# Swapping side chains on a minibinder for THEM4

Our target was the acyl-coenzyme A thioesterase THEM4 from a Deltaproteobacteria bacterium.

Target sequence: MEFISNGYCFACGEKNPHGLKMKFQVDPEKQAIQTVFTVDPTYQGWDGVVHGGIISTLLDETMANLVYHLGFNAIAASLEVRFRHPTPILQPLQITGEITEVHKKLVKAKASLKKEDGTLLATATSSFVRQGP

Starting minibinder: QSFEDYRSDEALMAFFEEQARLFAAENGIPFKLSDEDLSVAREVVRAYYDMNVQGGSVETFIEQVKDLAKDLLLN

Structure prediction before any mutation:
């Protein structure tokens, strides 16, 4: 199977007119990534609350974008998300990620989603596998 | 060989270990994998299997497992 980016990723793709258009700031020395994102009401689940699937997308893309920019040439194999508190729409959310493990073909990362005041709303972990040969 | 031969975690790890032993013997190096190497192998082999079942081939899966075994044995 071939994995090709065409700019239409609904999370960060600049060509997708219906996409979230997430933008990231990567720190290669810390192997870390950050972004600030405000969710439009289009993506709510319960009234005023971001849909859990969208929260998962935000966390997944944050970690995947980090792995991509660090040059691991690895694709996501698993994603685990824990929802701690309801995530409000129309407020800036602080999203960060970092690499937690690198061992040969396996790369692991974690991410967190917080309100501006630092309240932890959700966390995720993911495993990525490097393609080979 | 077919994907059904590798469906269980036990079969996946058995195949991986077989490939690792073959590589070690062929190259005259010790068959030595740490518990961490085996934990990594278990996770990566499952991922390779799942990805190839979706849109790859059993041949690509086999090649990836052989490469993983080589990678872990060579440090």
């Amino acid at each position: 199977m071939e994995f090709i980016s065409n700019g239409y990723c609904f999370a960060c793709g600049e060509k997708n007119p219906h996409g979230l258009k997430m933008k990231f700031q990567v720190d290669p020395e810390k192997q870390a990534i950050q972004t600030v994102f405000t969710v439009d009401p289009t993506y709510q689940g319960w009234d005023g609350v971001v849909h859990g699937g969208i929260i998962s997308t935000l966390l997944d893309e944050t970690m995947a974008n980090l792995v991509y920019h660090l040059g691991f040439n690895a694709i996501a194999a698993s994603l685990e998300v824990r929802f701690r508190h309801p995530t409000p729409i129309l407020q800036p959310l602080q999203i960060t990620g970092e690499i937690t493990e690198v061992h040969k073909k396996l790369v692991k990362a974690k991410a967190s989603l917080k309100k501006e005041d630092g309240t932890l709303l959700a966390t995720a972990t993911s495993s990525f596998v490097r393609q080979g040969p | 060989q077919s994907f059904e031969d590798y469906r269980s975690d036990e079969a996946l790890m058995a195949f991986f270990e077989e490939q690792a032993r073959l590589f070690a013997a062929e190259n005259g190096i010790p068959f030595k994998l740490s518990d961490e190497d085996l934990s990594v192998a278990r996770e990566v082999v499952r991922a390779y299997y799942d990805m190839n079942v979706q849109g790859g081939s059993v041949e690509t899966f086999i090649e990836q497992v052989k490469d993983l075994a080589k990678d872990l044995l060579l440090n």

Every structure and binding verdict here came from computation, with no experimental measurement behind it.

## 1. Y48E + D67A

We began with Y48E + D67A, which scored below the starting design. The binder's Y48 had rested on target V129 and hydrogen-bonded to the backbone of target R130, while its D67 paired with target K105. The variant could not be placed reliably, perhaps because an aromatic ring and a salt bridge went at once.

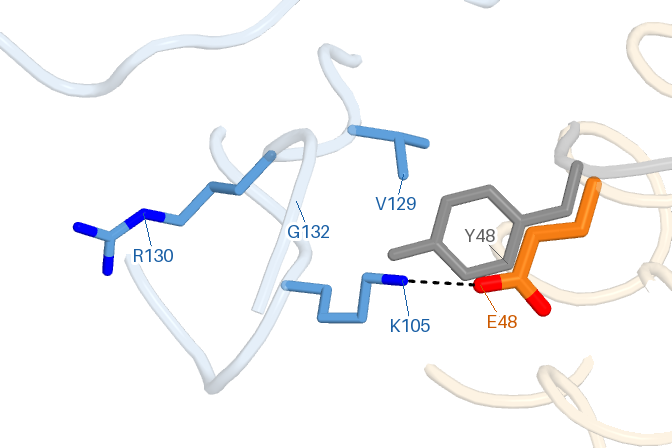
Y48E near target K105, V129, R130 and G132, with the old side chain gray, the new one orange and target residues blue. Only one of the repeated predictions is pictured each time, with dashes for its possible hydrogen bonds; the text follows the consensus of the predictions, so the two can differ.

## 2. E36K + A47S + M51Q

Next, E36K + A47S + M51Q was predicted to be tolerated, without gain, so we kept the start. Binder K36 replaced a like-charge encounter with target E101 by a salt bridge, and S47 still touched target V129. But Q51 kept only target I75 of the methionine's partners, and the binder's Y48 lost its hydrogen bond. Gains and losses may have cancelled.

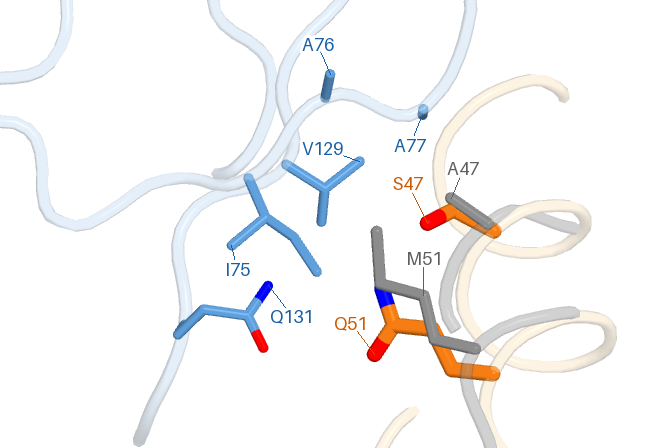
M51Q and A47S beside target I75, A77, V129 and Q131.

## 3. A47G + M51F + L68K

A47G + M51F + L68K was predicted to be severely damaging. Binder A47 and M51 had both leaned on target V129, and L68 on target K105. No dependable complex emerged, so we could only speculate: glycine tends to loosen helices, phenylalanine is stiffer than methionine, and one lysine may repel another.

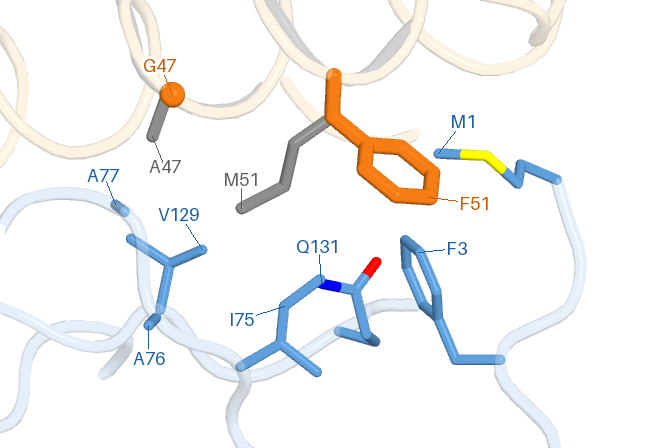
M51F and A47G, overlaid on the earlier pose, near target I75, A77 and V129.

## 4. E36N + E43H + G56V

With E36N + E43H + G56V, the design fell far below the start. The binder's E43 had been busy, lying against target L106, forming a salt bridge with K108 and hydrogen-bonding to S127. A mostly neutral histidine would struggle to replace it, although three swaps and an uncertain placement left the cause open.

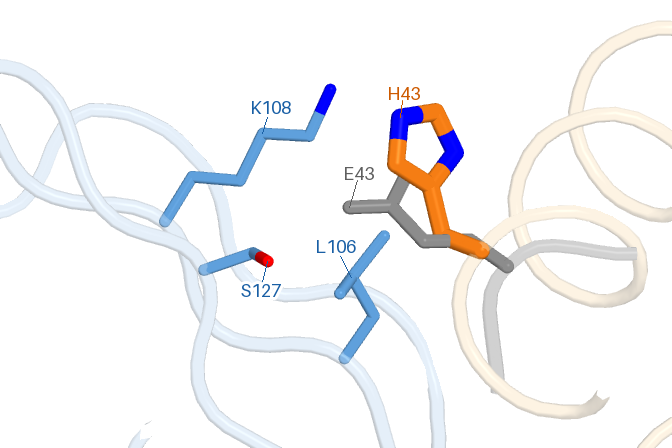
E43H with target L106, K108 and S127.

## 5. E43K + L68F

E43K + L68F was computed to be highly unfavorable. Here a positive charge replaced the acid that had paired with target K108, and a bulky ring replaced the leucine against target K105. Repulsion or crowding seemed plausible, but the model settled on no binding mode that could show either.

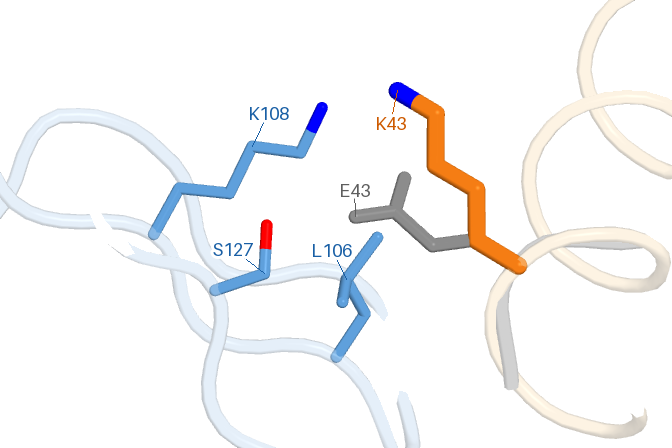
E43K, superimposed on the earlier pose, beside target L106, K108 and S127.

## 6. D37Y + D67N + L72N

The combination D37Y + D67N + L72N was inferior to the start by the score. Binder D37 had hydrogen-bonded to target H103, D67 had paired with target K105, and L72 had lain along target K104. Remember that lysine offers both a charged tip and a greasy stem. These swaps may have given up a partner for each, though the new arrangement was uncertain.

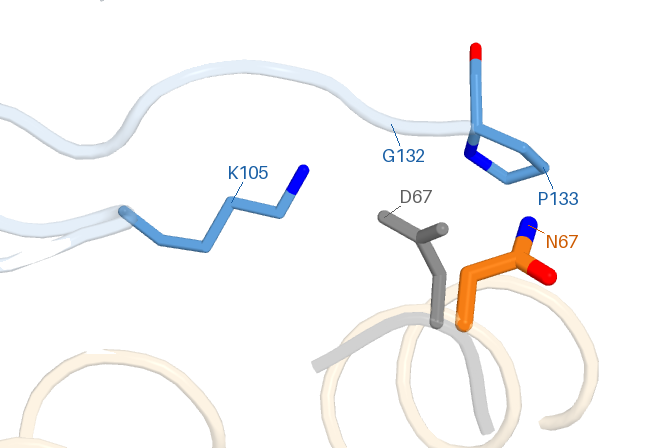
D67N, placed on the earlier pose, near target K105, G132 and P133.

## 7. M51Y + G55V + D71W

M51Y + G55V + D71W was predicted to diminish binding sharply. The binder's flexible M51 had fitted against target I75, A77 and V129, its G55 had grazed target M1, and its D71 had met target K104 and K105. All three residues grew, so crowding was one possible reason that no reliable complex appeared.

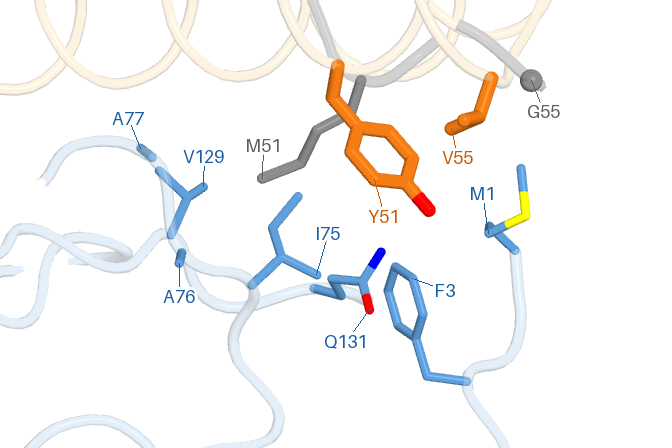
M51Y and G55V with target M1, F3, I75, A77 and V129.

## 8. V44W + E63W + D71L

Then came V44W + E63W + D71L, which scored far below the start. Binder V44 had nestled among target K105, L106 and V129, whereas E63 had no lasting partner. Tryptophan was probably too large for that central site, but the placement was doubtful and the other swaps could have contributed.

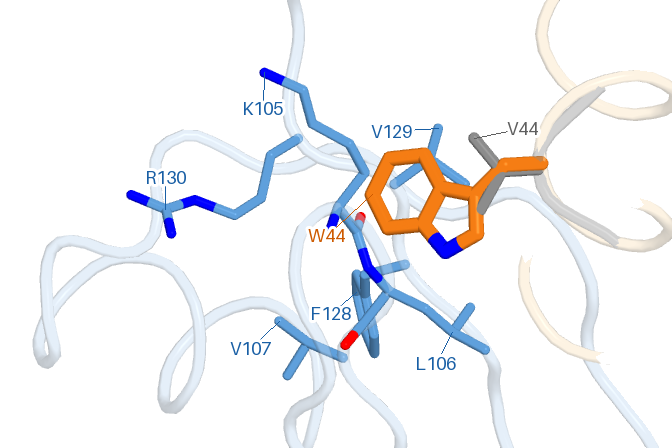
V44W, overlaid on the earlier pose, among target K105, L106 and V129.

## 9. V40Y + G56L

V40Y + G56L was computed to be unfavorable. The binder's compact V40 had sat against target H103 and L106, and its G56 had just brushed target M1. Tyrosine might have been too big, or the loop might have needed glycine's flexibility; we had no trustworthy structure to decide.

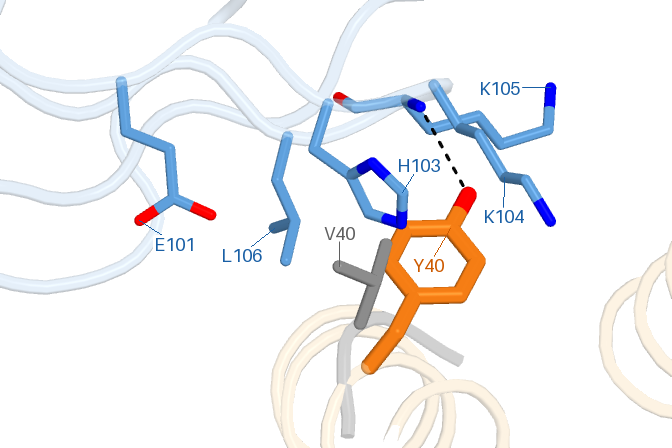
V40Y near target E101, H103 and L106.

## 10. E36F + D37F + L72K

By the score, E36F + D37F + L72K was greatly inferior to the start. Both binder acids had hydrogen-bonded to target H103, which phenylalanine side chains cannot do, and position 72 now brought a positive charge toward target K104. Either change might explain why the binder found no convincing position.

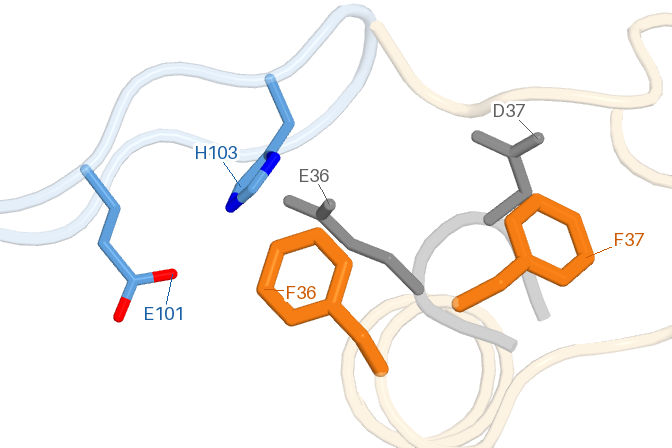
E36F and D37F beside target E101 and H103.

## 11. E36K + D71S

E36K + D71S was predicted to boost binding and became the best design so far. Binder E36 had sat close to another acid, target E101. Lysine made a salt bridge there while still touching target H103, and the small S71 only skimmed target K104 and K105. Turning repulsion into attraction was an appealing explanation, but neither swap was tested alone, and the same bridge had brought no net gain in design 2.

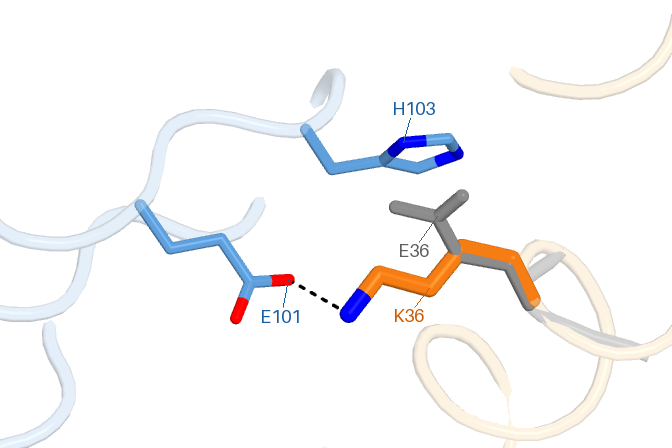
E36K with target E101 and H103.

## 12. A14E + D35E + M51Q

On that background, A14E + D35E + M51Q was predicted to be advantageous, and all three were carried forward. Binder Q51 gave up methionine's contacts with target A77 and V129, kept I75, and hydrogen-bonded to target Q131, a bond it had not made in design 2. An amide may suit this partly polar edge. Neither new glutamate touched the target consistently, although indirect effects remained possible.

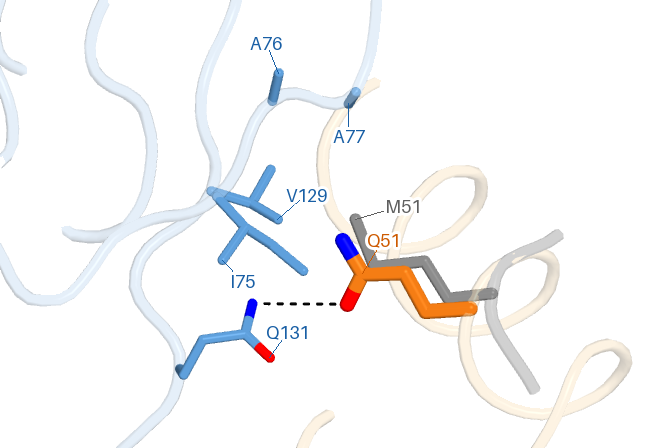
M51Q near target I75, A77, V129 and Q131.

## 13. E43K + V44A + Q51H

E43K + V44A + Q51H scored far below the best design so far. It reversed the charge facing target K108, shrank the valine against target L106 and V129, and replaced the amide bonded to target Q131. No reliable complex remained. Every design that replaced binder E43 had now fared very poorly, though always with other swaps alongside.

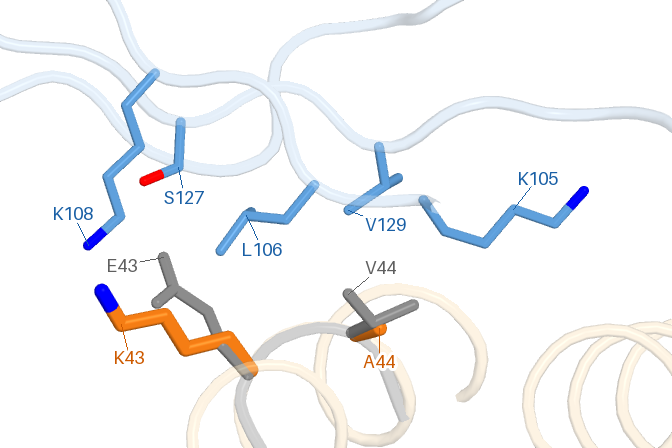
E43K and V44A, superimposed on the earlier pose, with target L106, K108, S127 and V129.

## 14. V40S + S71D

The pair V40S + S71D was predicted to be damaging. Yet binder S40 still met target H103 and L106, D71 touched both target K104 and K105, and the backbone of binder N75 gained a hydrogen bond to that K104. So the contacts did not explain the drop. Perhaps serine covered the hydrophobic surface less well than valine, or aspartate suited position 71 less well.

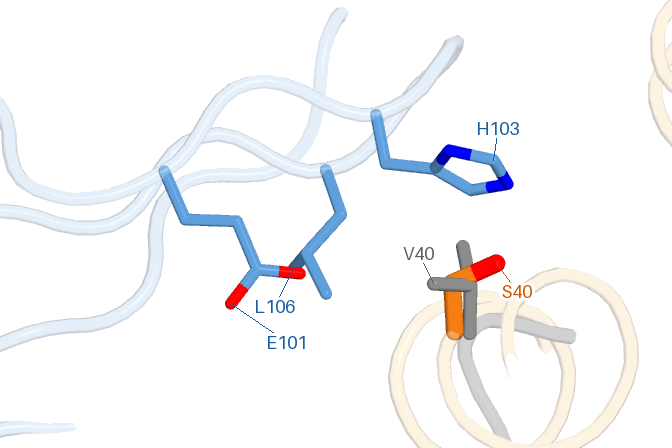
V40S beside target E101, H103 and L106.

## 15. K36L + S71Q

K36L + S71Q was computed to be strongly unfavorable. Leucine stayed against target H103 but lost the salt bridge to target E101. Binder Q71 made only glancing contact with target K104 and K105, and binder Y48 lost its bond to the target's R130 backbone. This fitted a preference for positive charge at position 36, without isolating it.

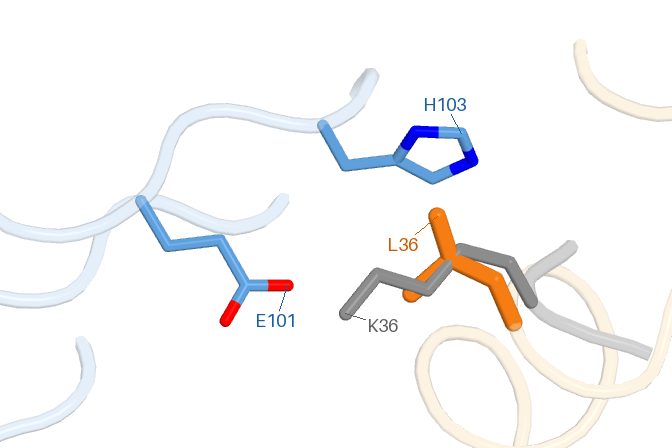
K36L near target E101 and H103.

## 16. V45A + T60S + N75D

V45A + T60S + N75D scored above the best design so far and took its place. Binder positions 45 and 60 had no persistent target contact, and position 75 only grazed target K104 before and after. An acid near that lysine might have added some attraction, but the contacts at these positions offered no clear explanation.

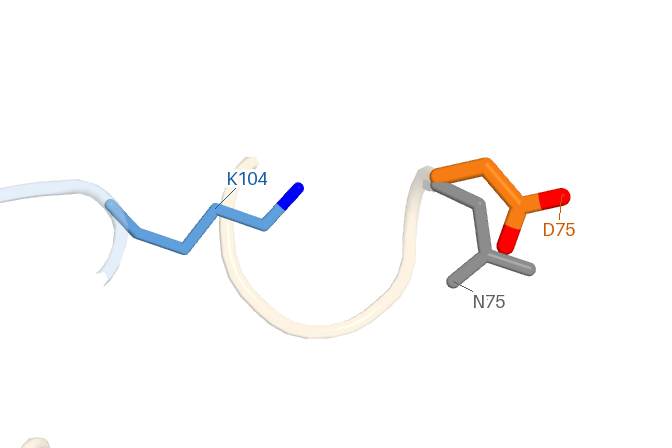
N75D with target K104.

## 17. S60T + S71D + D75N

Restoring three starting residues, S60T + S71D + D75N, was predicted to diminish binding. The backbones of binder S71 and L74 had each hydrogen-bonded to target K104. Both bonds disappeared, although D71 rested against target K104 and K105. As in design 14, aspartate at 71 accompanied a decline; serine may have let the end of the helix settle more favorably.

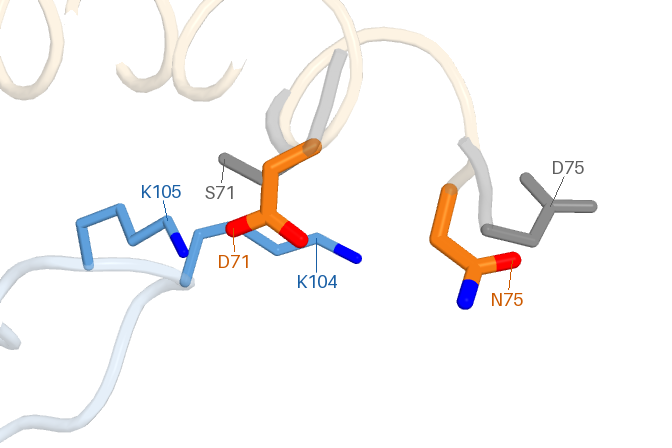
S71D and D75N beside target K104 and K105.

## 18. R7E + A25K

R7E + A25K scored about level with the best design so far and was not adopted. These positions, on the binder's first and second helices, made no sustained contact with the target before or after, which probably explained why changing their charges mattered so little.

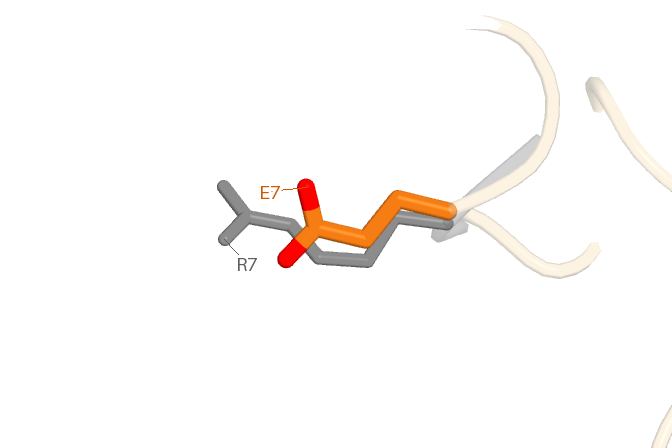
R7E, with no target residue near enough to be drawn.

## The resulting design

The overall best was design 16, far superior to the start by the score and with a confidently modelled interface. It carried E36K + D71S, then A14E + D35E + M51Q, then V45A + T60S + N75D.

Final sequence: QSFEDYRSDEALMEFFEEQARLFAAENGIPFKLSEKDLSVAREVARAYYDQNVQGGSVESFIEQVKDLAKSLLLD

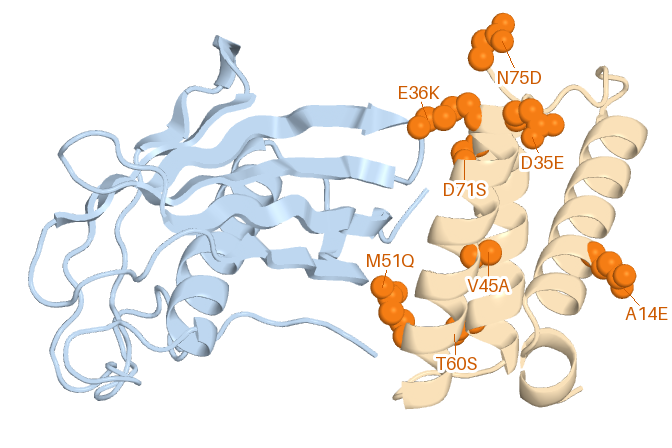
The whole final complex, with the target pale blue, the binder pale orange and side chains that differ from the start as orange spheres.

## What the predictions favored

So what did this target want? At the center, the predictions favored compact hydrophobic side chains on the binder's third helix: V40, V44 and A47, over a patch around target L106 and V129. Beside them, binder Y48 offered both a ring for packing and a hydrogen bond to the target's R130 backbone.

Around that center, they favored matched charges and polar partners: lysine at binder position 36 for target E101, aspartate at 37 for target H103, glutamate at 43 for target K108 and S127, and glutamine at 51 for target I75 and Q131. On the fourth helix, binder D67 paired with target K105, leucines at 68 and 72 lay along target K105 and K104, and a small serine at 71 accompanied backbone hydrogen bonds to that K104.

They disfavored designs that removed the binder's acids at 37, 43 or 67, replaced its Y48 or those two leucines, or put aromatic bulk at 40, 44 or 51. Because the swaps always came in groups, each preference was an inference. Taken together, the predictions favored a compact hydrophobic center, ringed by complementary charges and kept free of oversized side chains.